A leucine on one of the target's helices lies at the centre of this site, with the antibody's phenylalanines gathered around it. The target is an excisionase-family DNA binding domain protein from Actinomycetes, and our binder is an antibody Fv. Every structure and binding outcome here is a computer prediction, not a measurement.

Here is the target: MTIAHPNTAQRPGDPRAAAPRQAERLMTPGQVAALFNVNPKTVTRWAGAGLLGSVRTPGGHRRFRASEVFALLNQNTTQ

And here is the starting Fv: VH: QVQLVQSGAEVKKPGSSVKVSCKASGGTFSRSFFNWVRQAPGQGLEWMGGIFPLTGGKNYAQKFQGRVTITADKSTSTAYMELSSLRSEDTAVYYCARGLDEDYVFFFTMIVWGQGTTVTVSS VL: QSVLTQPPSASGTPGQRVTISCSGSSSNIGEHSVNWYQQLPGTAPKLLIYDNNERPSGVPDRFSGSKSGTSASLAISGLQSEDEADYYCAAWDNDIDGWVFGGGIKLTVL

A model of the two together, with the target as the first chain:
């Protein structure tokens, strides 16, 4: 069985078409909480304290860039 | 190649519990998110919950909160789902499915599926 | 009731193009990528489309996905008899904090 990878083909003149969509991947507080085994409210406190960058949806809900979340996860774990 | 092999079929009485195992091979176990999805006969897919084995972090679908326990054993590369207080409505095929740790795009995506475990609840 | 809405069935003839719809909300499809799963009778689901419109290795290019607003579509061109299966859309949902599926659509190839 072949495991699929993100599309790495690149259109001429548009590097964004070939790049992984890391900057566009947003996670909810619940998704982040599951990765770190913490309460979603703890993730919200991290955002409020500046320990993890966040953005807000038009409805005011916090979201987290997956690249930053995984970078933080890797700094705190070695497996 | 990444594979998931589940435990065999089970026949259970109402009120009892079932624990289904999902043994992973061919990839990194601890750094991938594992999901449990069930499918009653003739019905659609229903997500039950999942676990990140590295940290033990888990989510449960609200419908199963209180009856489902999802665990992982890193030493055996095996994820488990235990469903208690079984009812006839719990008769279903139970699947485990996992993401990959190569990319956050694939982390939560249910990419690799186990073969399914049939659980029959009857008196 | 499924959180994502799909018609219960669809049909087509060999060679035809069919489109399978999936309707959700701002809490799921509106904010999250859509995946599509194919399930042949008696087998586990198989990832067919991820990230709205990407195909895993081994999935023919006659399968294509798209997303607009809170709705998504799977198109199958050059319909073949082996495409007869159930098709499920899936997305993460912010309110449930987990995966949600469509009810599945049974595709019959006539």
């Amino acid at each position: 069985m072949t495991i699929a990878h993100p599309n790495t083909a690149q259109r001429p003149g548009d590097p964004r078409a070939a790049a992984p969509r890391q900057a566009e991947r947003l996670m909810t507080p619940g998704q982040v909480a599951a990765l770190f085994n913490v309460n979603p409210k703890t993730v919200t406190r991290w955002a409020g304290a500046g320990l993890l960058g966040s953005v807000r949806t038009p409805g005011g809900h916090r979201r987290f860039r997956a690249s930053e979340v995984f970078a933080l996860l890797n700094q705190n774990t070695t497996q | 190649q990444v594979q998931l092999v589940q435990s065999g079929a089970e026949v259970k009485k109402p009120g009892s519990s079932v624990k289904v195992s999902c043994k992973a091979s061919g990839g990194t176990f601890s750094r991938s998110f594992f999901n449990w999805v069930r499918q009653a006969p003739g019905q659609g897919l229903e997500w039950m919950g999942g676990i990140f084995p590295l940290t033990g972090g888990k989510n449960y679908a609200q419908k199963f909160q209180g009856r489902v326990t999802i665990t992982a054993d890193k030493s055996t590369s095996t994820a488990y789902m235990e469903l208690s207080s079984l009812r006839s409505e719990d008769t279903a095929v139970y699947y485990c499915a996992r993401g990959l740790d190569e990319d956050y795009v694939f982390f939560f995506t249910m990419i690799v599926w186990g073969q399914g475990t049939t659980v029959t609840v009857s008196s | 009731q499924s959180v994502l809405t799909q018609p219960p069935s669809a049909s087509g003839t060999p060679g035809q193009r069919v489109t399978i719809s999936c309707s959700g909300s701002s809490s799921n499809i509106g904010e999250h990528s859509v995946n599509w799963y194919q399930q042949l009778p008696g087998t586990a689901p198989k990832l067919l489309i991820y990230d709205n419109n990407e195909r895993p290795s081994g999935v023919p290019d006659r399968f294509s996905g798209s997303k607009s607003g809170t709705s998504a579509s799977l198109a199958i061109s050059g319909l073949q008899s082996e495409d007869e299966a159930d098709y499920y859309c899936a997305a993460w949902d912010n309110d449930i904090d987990g995966w949600v599926f469509g009810g599945g659509i049974k595709l019959t190839v006539l």

Binder residues carry H: or L: for the heavy or light chain, target residues carry no prefix, and numbering is sequential along each chain. Our leucine is L35, met by H:F52, H:T55, H:F107 and H:F108. The light chain reaches T28, Q31 and several arginines. Each mutant is made from, and compared with, the best design so far, which we call the template.

We begin with H:R31D plus H:Y104A, and the mutant ranks worse. In the template, H:R31 of CDR-H1 hydrogen-bonds to N74 and T77, while H:Y104 of CDR-H3 bonds to the Q22 backbone and lies against Q22, R25, A66 and F70. The mutant cannot be placed reliably, so we can only suppose that the shorter side chains give up those interactions.

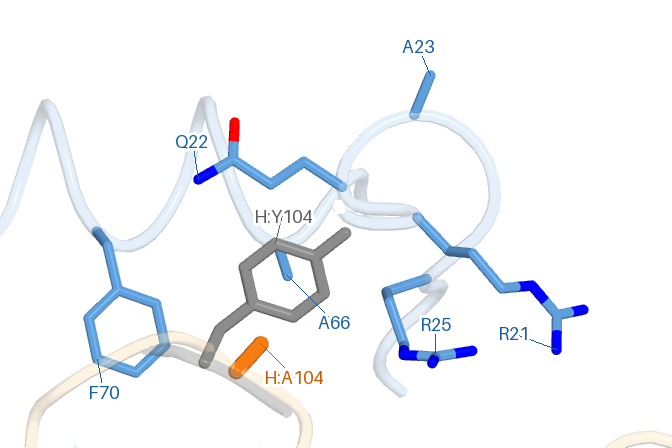
H:Y104A is laid onto the template's pose near Q22, R25, A66 and F70, with the old side chain gray, the new one orange and the target's residues blue. The close-ups each come from a single predicted structure, whose polar contacts are dashed; the text follows the consensus of the predictions, so the two can differ.

In CDR-H2, H:T55V with H:G56L ranks about the same. Valine lacks the hydroxyl that bonds threonine to the L35 backbone, but it rests against F36 and N37 and keeps the main-chain bond to N37. H:L56 only grazes N37, as glycine does. Packing may offset the lost bond, and we keep the starting template.

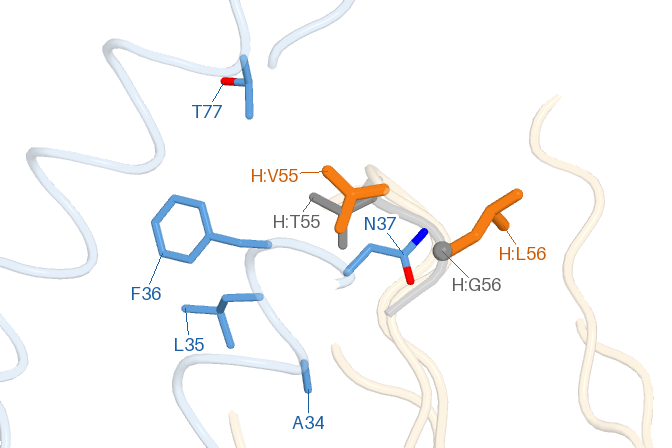
H:T55V and H:G56L appear beside L35, F36 and N37, with the old binder laid onto the new pose.

Pair H:F52I with H:Y104R, and the ranking is essentially unchanged. Isoleucine keeps L35 and exchanges L73 for A34. Arginine keeps F70 and adds S67, while letting go of Q22, R25 and A66. The binder shifts, apparently accommodating the loss of both rings, and neither mutation is carried forward.

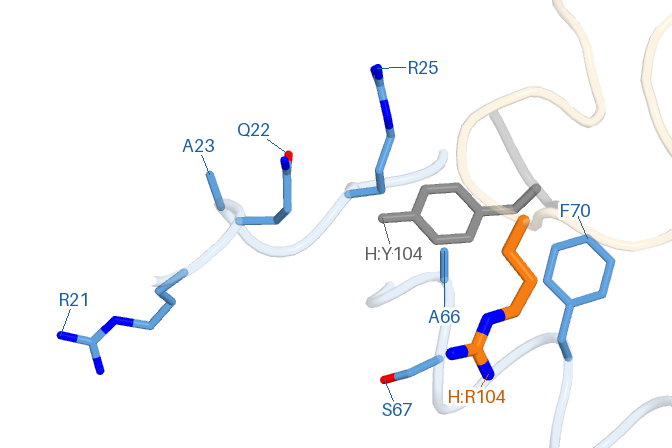
H:Y104R is shown among Q22, R25, S67 and F70.

Now take H:F106Y with L:H32L: a large predicted gain. The CDR-H3 ring moves from P6 to T2, near the target's amino terminus. In CDR-L1, histidine only brushes L26, T28 and Q31, whereas leucine settles against T28, whose methyl group offers a nonpolar partner. Next door, L:E31 gains hydrogen bonds to T57 and the G59 backbone. A better-seated light-chain loop is a plausible cause, though we cannot divide the credit. Both mutations enter the template.

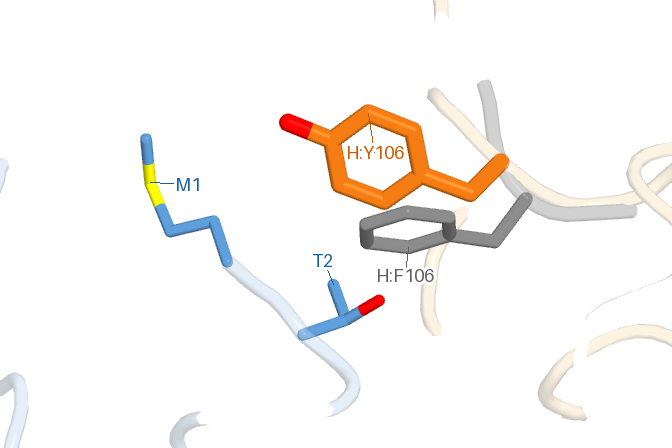
H:F106Y is drawn near M1 and T2, with the old binder laid onto the new pose.

L:N94D, alone in CDR-L3, ranks better. The template's asparagine sits loosely among T28, P29, H61 and R63. Aspartate is nearly the same shape but negatively charged, and it forms a salt bridge with R63 while resting on T28. Charge pairing is the likely explanation, and we carry L:D94 forward.

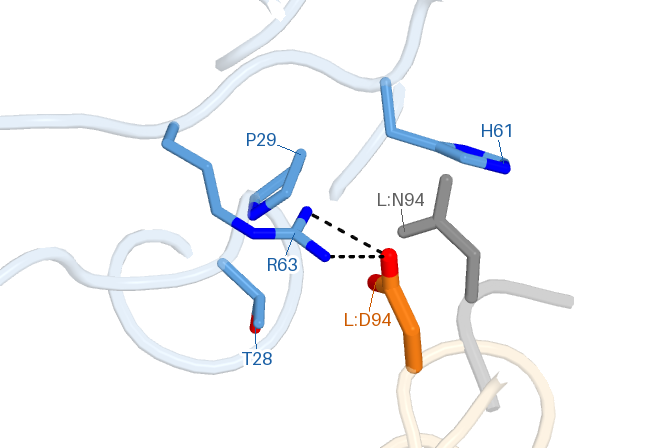
L:N94D is shown with T28, P29, H61 and R63.

With H:G57T and L:R55L, predicted affinity is far lower. Glycine hardly meets A34 and N37, while threonine presses on both and bonds to the N37 backbone. But H:T55 loses its own bond to N37, and H:F108 comes off L35, so the added bulk may displace more useful contacts. Position L:55 has no consistent target contact before or after, leaving its share unknown.

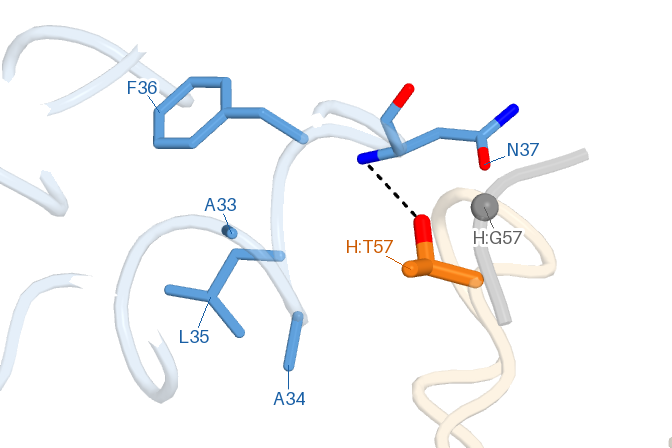
H:G57T sits beside the target segment from A33 to N37.

H:G57K combined with L:W92V ranks far worse. Lysine puts a long chain where glycine skims A34 and N37, and valine removes the broad ring that covers Q31. Either could be costly, but without a trustworthy model of this complex we cannot describe the new contacts.

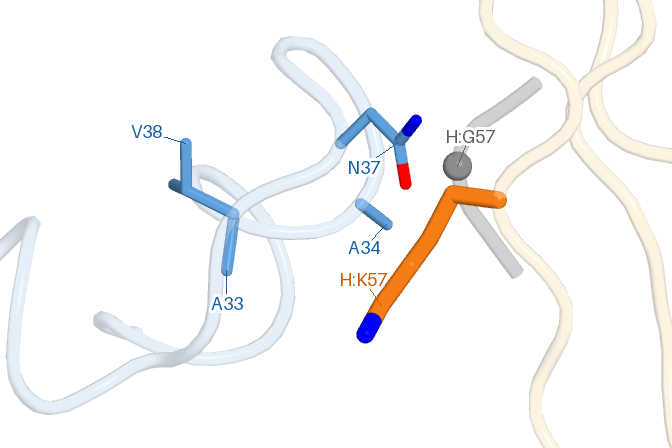
H:G57K is shown near A33, A34, N37 and V38.

Next come H:Y104M and L:D97S, for a large predicted loss. Methionine touches A66, S67 and F70, just as tyrosine does in this template. Serine, like aspartate, makes only glancing contact with G30 and P40. A ring and a charge are gone and the pose moves, but the contacts do not explain the drop.

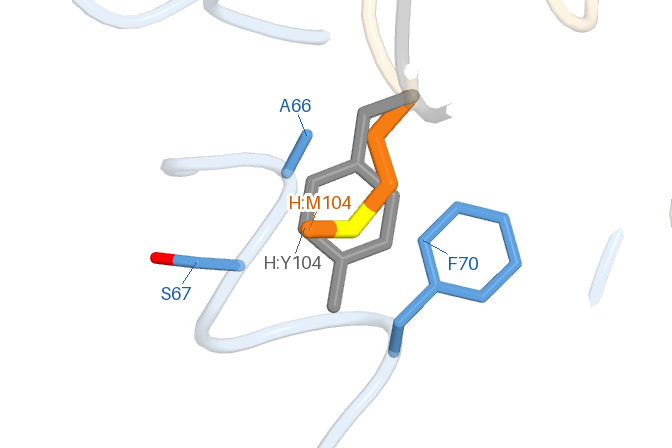
H:Y104M is drawn with A66, S67 and F70.

The mutant carrying H:T55S and H:F108L is inferior by the score. Serine bonds to the backbones of A34 and L35, but gives up threonine's packing on L35 and the bond to N37. H:F108 spans M27, Q31 and L35, whereas leucine reaches only Q31. H:F33 and H:F107 pick up contacts on this patch, apparently without making up for the smaller side chains.

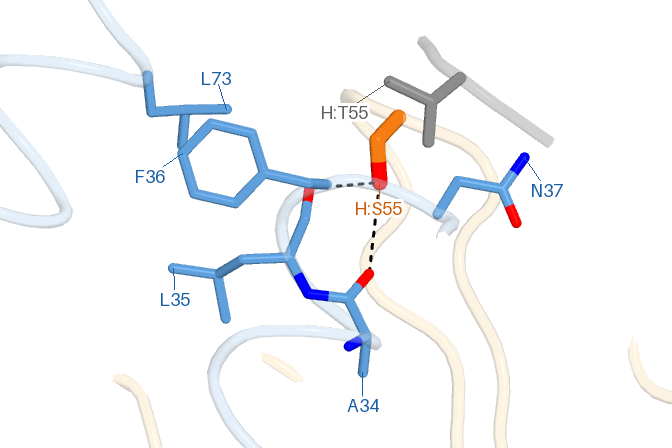
H:T55S appears with A34, L35, F36, N37 and L73.

Combine H:F108L with L:D97Y, and the design ranks far worse. Again leucine keeps Q31 and loses M27 and L35. Tyrosine lies against G30 and P40, which aspartate scarcely reaches, while H:T55 loses its bond to N37. Thinner cover on the hydrophobic patch may hurt both H:F108L mutants, though neither isolates that mutation.

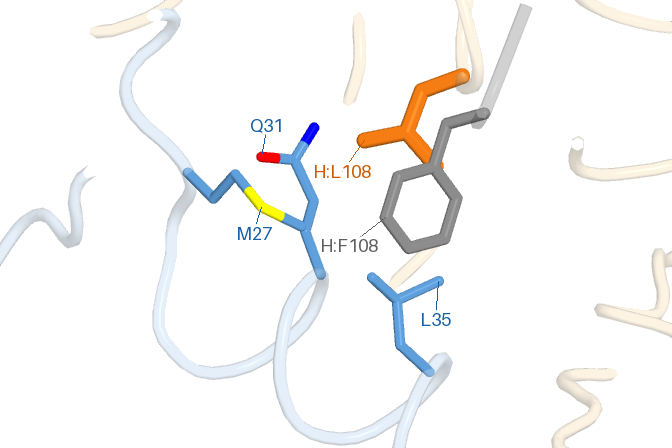
H:F108L is shown facing M27, Q31 and L35.

Within CDR-H3, H:Y104T plus H:Y106P is superior by the score. H:Y104 leans on A66, S67 and F70; threonine leaves them and bonds to R25 through its own backbone. H:Y106 has no lasting contact in this template, while proline nestles against R25. Elsewhere, L:E54 gains a salt bridge with R16. Proline restricts the backbone, so the pair may favor a loop shape that suits R25. Both join the template.

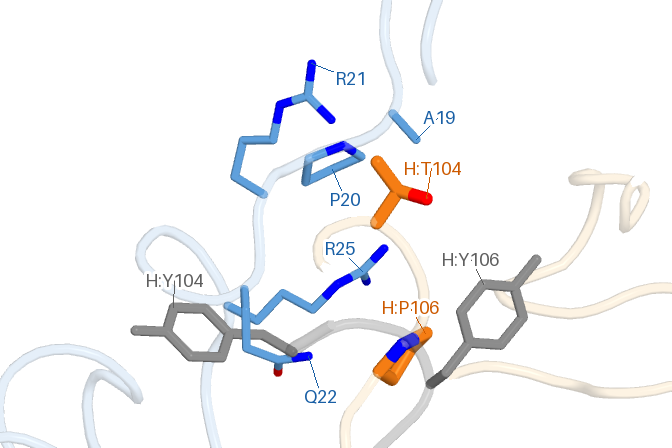
H:Y104T and H:Y106P appear near R21, Q22 and R25, with the old binder laid onto the new pose.

H:P106G with L:N53R brings a predicted loss. Glycine gives up proline's contact with R25 and merely skims I3. Position L:53 stays essentially clear of the target, yet its CDR-L2 neighbors lose their salt bridges, L:D51 with R25 and L:E54 with R16. A looser CDR-H3 could be responsible, as could extra positive charge in a loop facing arginines.

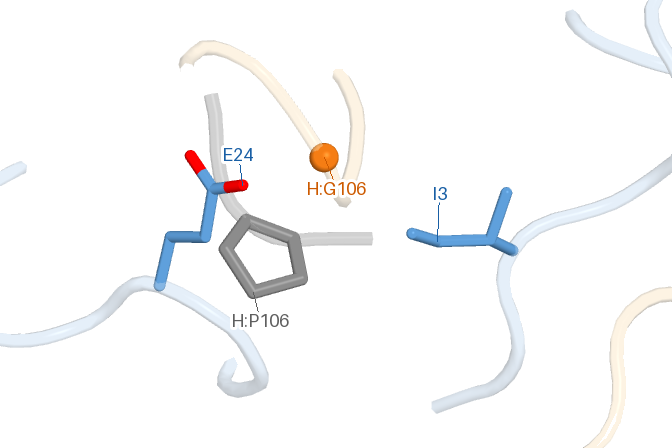
H:P106G is drawn with I3 and E24, with the old binder laid onto the new pose.

For H:R31L on its own, predicted affinity is much lower. Arginine hydrogen-bonds to N74 and T77, while leucine has no polar group to offer and finds no stable partner. This time the loss belongs to one mutation, and it suggests that the long hydrogen-bond donor anchors this edge of the interface.

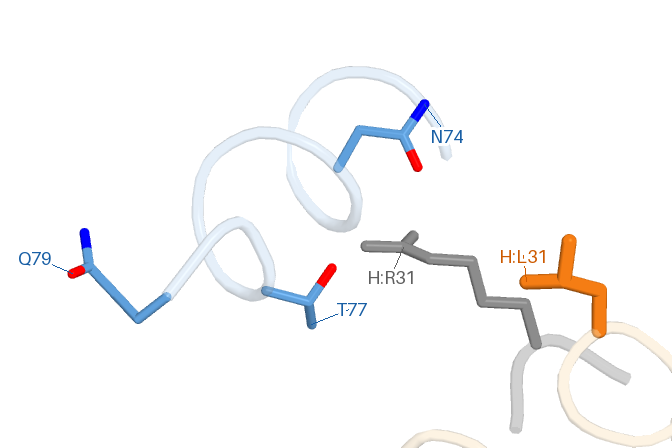
H:R31L is shown beside N74, T77 and Q79.

H:D103L ranks about level with the template. Aspartate forms a salt bridge with R21; leucine abandons R21, leans on Q22 and still bonds to Q22 through its backbone. The bridge from L:E54 to R16 also disappears, so neither charge pair looks essential. The template keeps its aspartate.

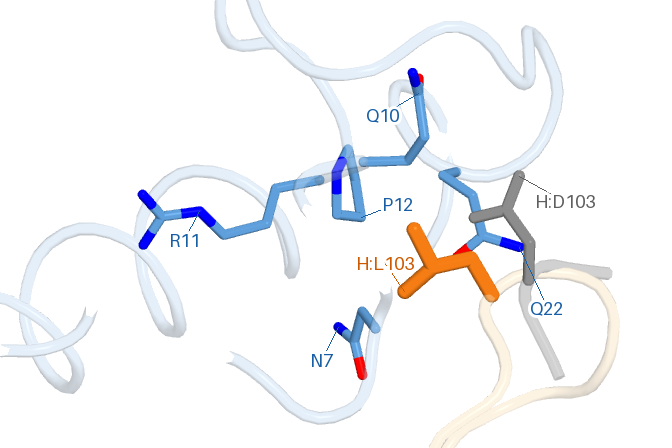
H:D103L appears near R11, P12 and Q22, with the old binder laid onto the new pose.

Together, H:T104L and L:D97Y rank worse. Leucine preserves the main-chain bond to R25, and tyrosine adds P40 to the existing G30 contact. However, L:E31 loses its hydrogen bonds to H61 and the G59 backbone. Perhaps the larger side chains nudge the light chain out of position.

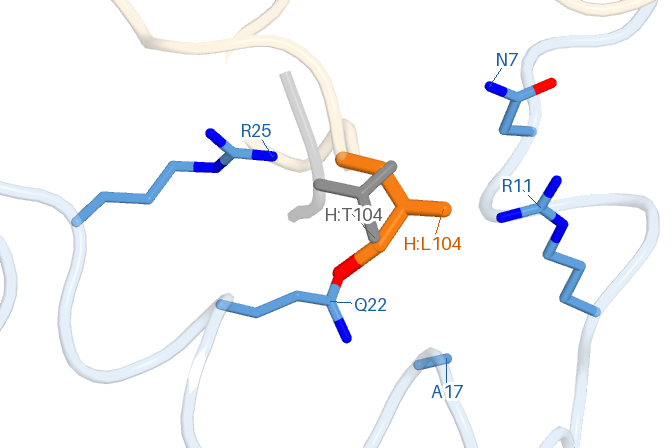
H:T104L is shown near A17, Q22 and R25, with the old binder laid onto the new pose.

In CDR-L3, L:D94Q plus L:D97L is far inferior by the score. Glutamine stays against H61 but replaces the R63 salt bridge with a hydrogen bond, and leucine makes only faint contact with G30 and P40. The heavy chain also loses contacts with T77 and R25. The result fits the earlier preference for an acid at L:94, though both charges leave together.

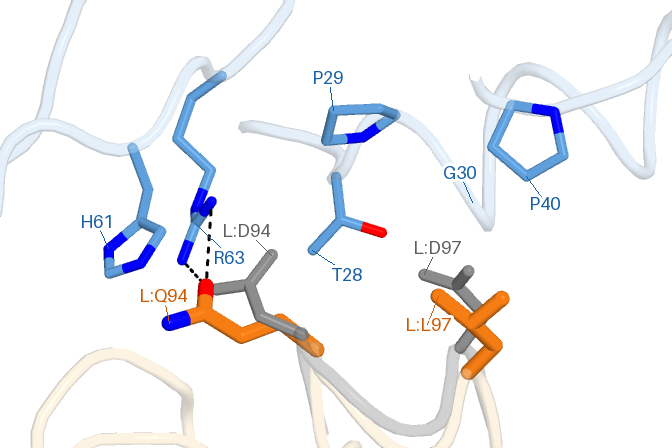
L:D94Q and L:D97L are drawn with G30, P40, H61 and R63.

H:F107Y with L:L32Q gives a large predicted loss. Phenylalanine touches M27, L35 and F70 and makes a backbone bond to Q22, whereas tyrosine retains only F70. Glutamine loosens leucine's contacts with T28 and R63. Each mutation adds polarity where a nonpolar side chain fits, so either may contribute.

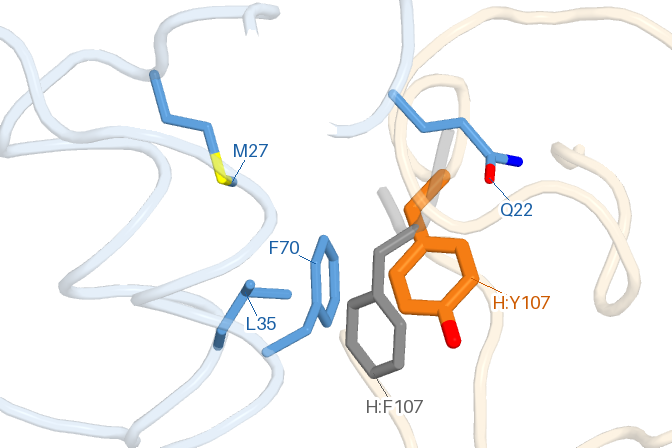
H:F107Y is shown among Q22, M27, L35 and F70.

The best design overall is therefore the template carrying H:Y104T, H:F106P, L:H32L and L:N94D relative to the start, and it ranks far better than that starting Fv.

Its sequence is: VH: QVQLVQSGAEVKKPGSSVKVSCKASGGTFSRSFFNWVRQAPGQGLEWMGGIFPLTGGKNYAQKFQGRVTITADKSTSTAYMELSSLRSEDTAVYYCARGLDEDTVPFFTMIVWGQGTTVTVSS VL: QSVLTQPPSASGTPGQRVTISCSGSSSNIGELSVNWYQQLPGTAPKLLIYDNNERPSGVPDRFSGSKSGTSASLAISGLQSEDEADYYCAAWDDDIDGWVFGGGIKLTVL

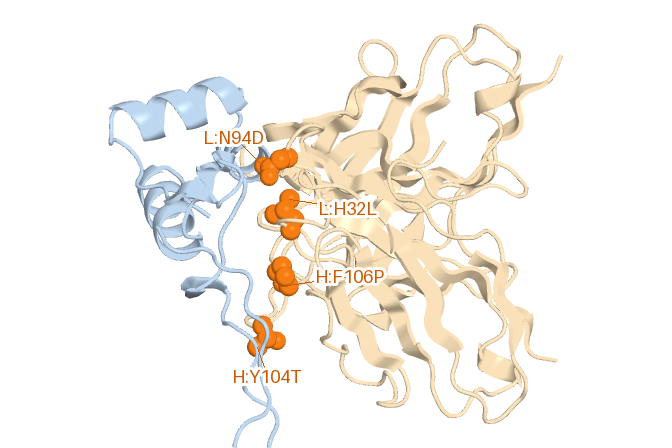
The whole final complex shows the target in pale blue and the binder in pale orange, with side chains that differ from the start as orange spheres.

So what does this target want? Around M27, L35 and F70, the predictions favor broad nonpolar rings at H:107 and H:108. H:F52 and H:T55 complete the cover of L35, with some tolerance for substitution, and L:W92 lies over T28 and Q31. Toward N74 and T77 they favor arginine at H:31, and opposite R63 an aspartate at L:94, both preferences backed by single mutations. L:E31 and a nonpolar L:L32 also surround R63. Along Q22 and R25, the favored CDR-H3 offers backbone hydrogen bonds, with threonine at H:104 and proline at H:106.

The predictions argue against leucine at H:31 and a neutral amide at L:94. With less certainty, because the mutations come in pairs, they also discourage adding a side chain at H:G57, shrinking H:F108 or L:W92, making H:F107 or L:L32 more polar, exchanging H:P106 for glycine, and replacing L:D97.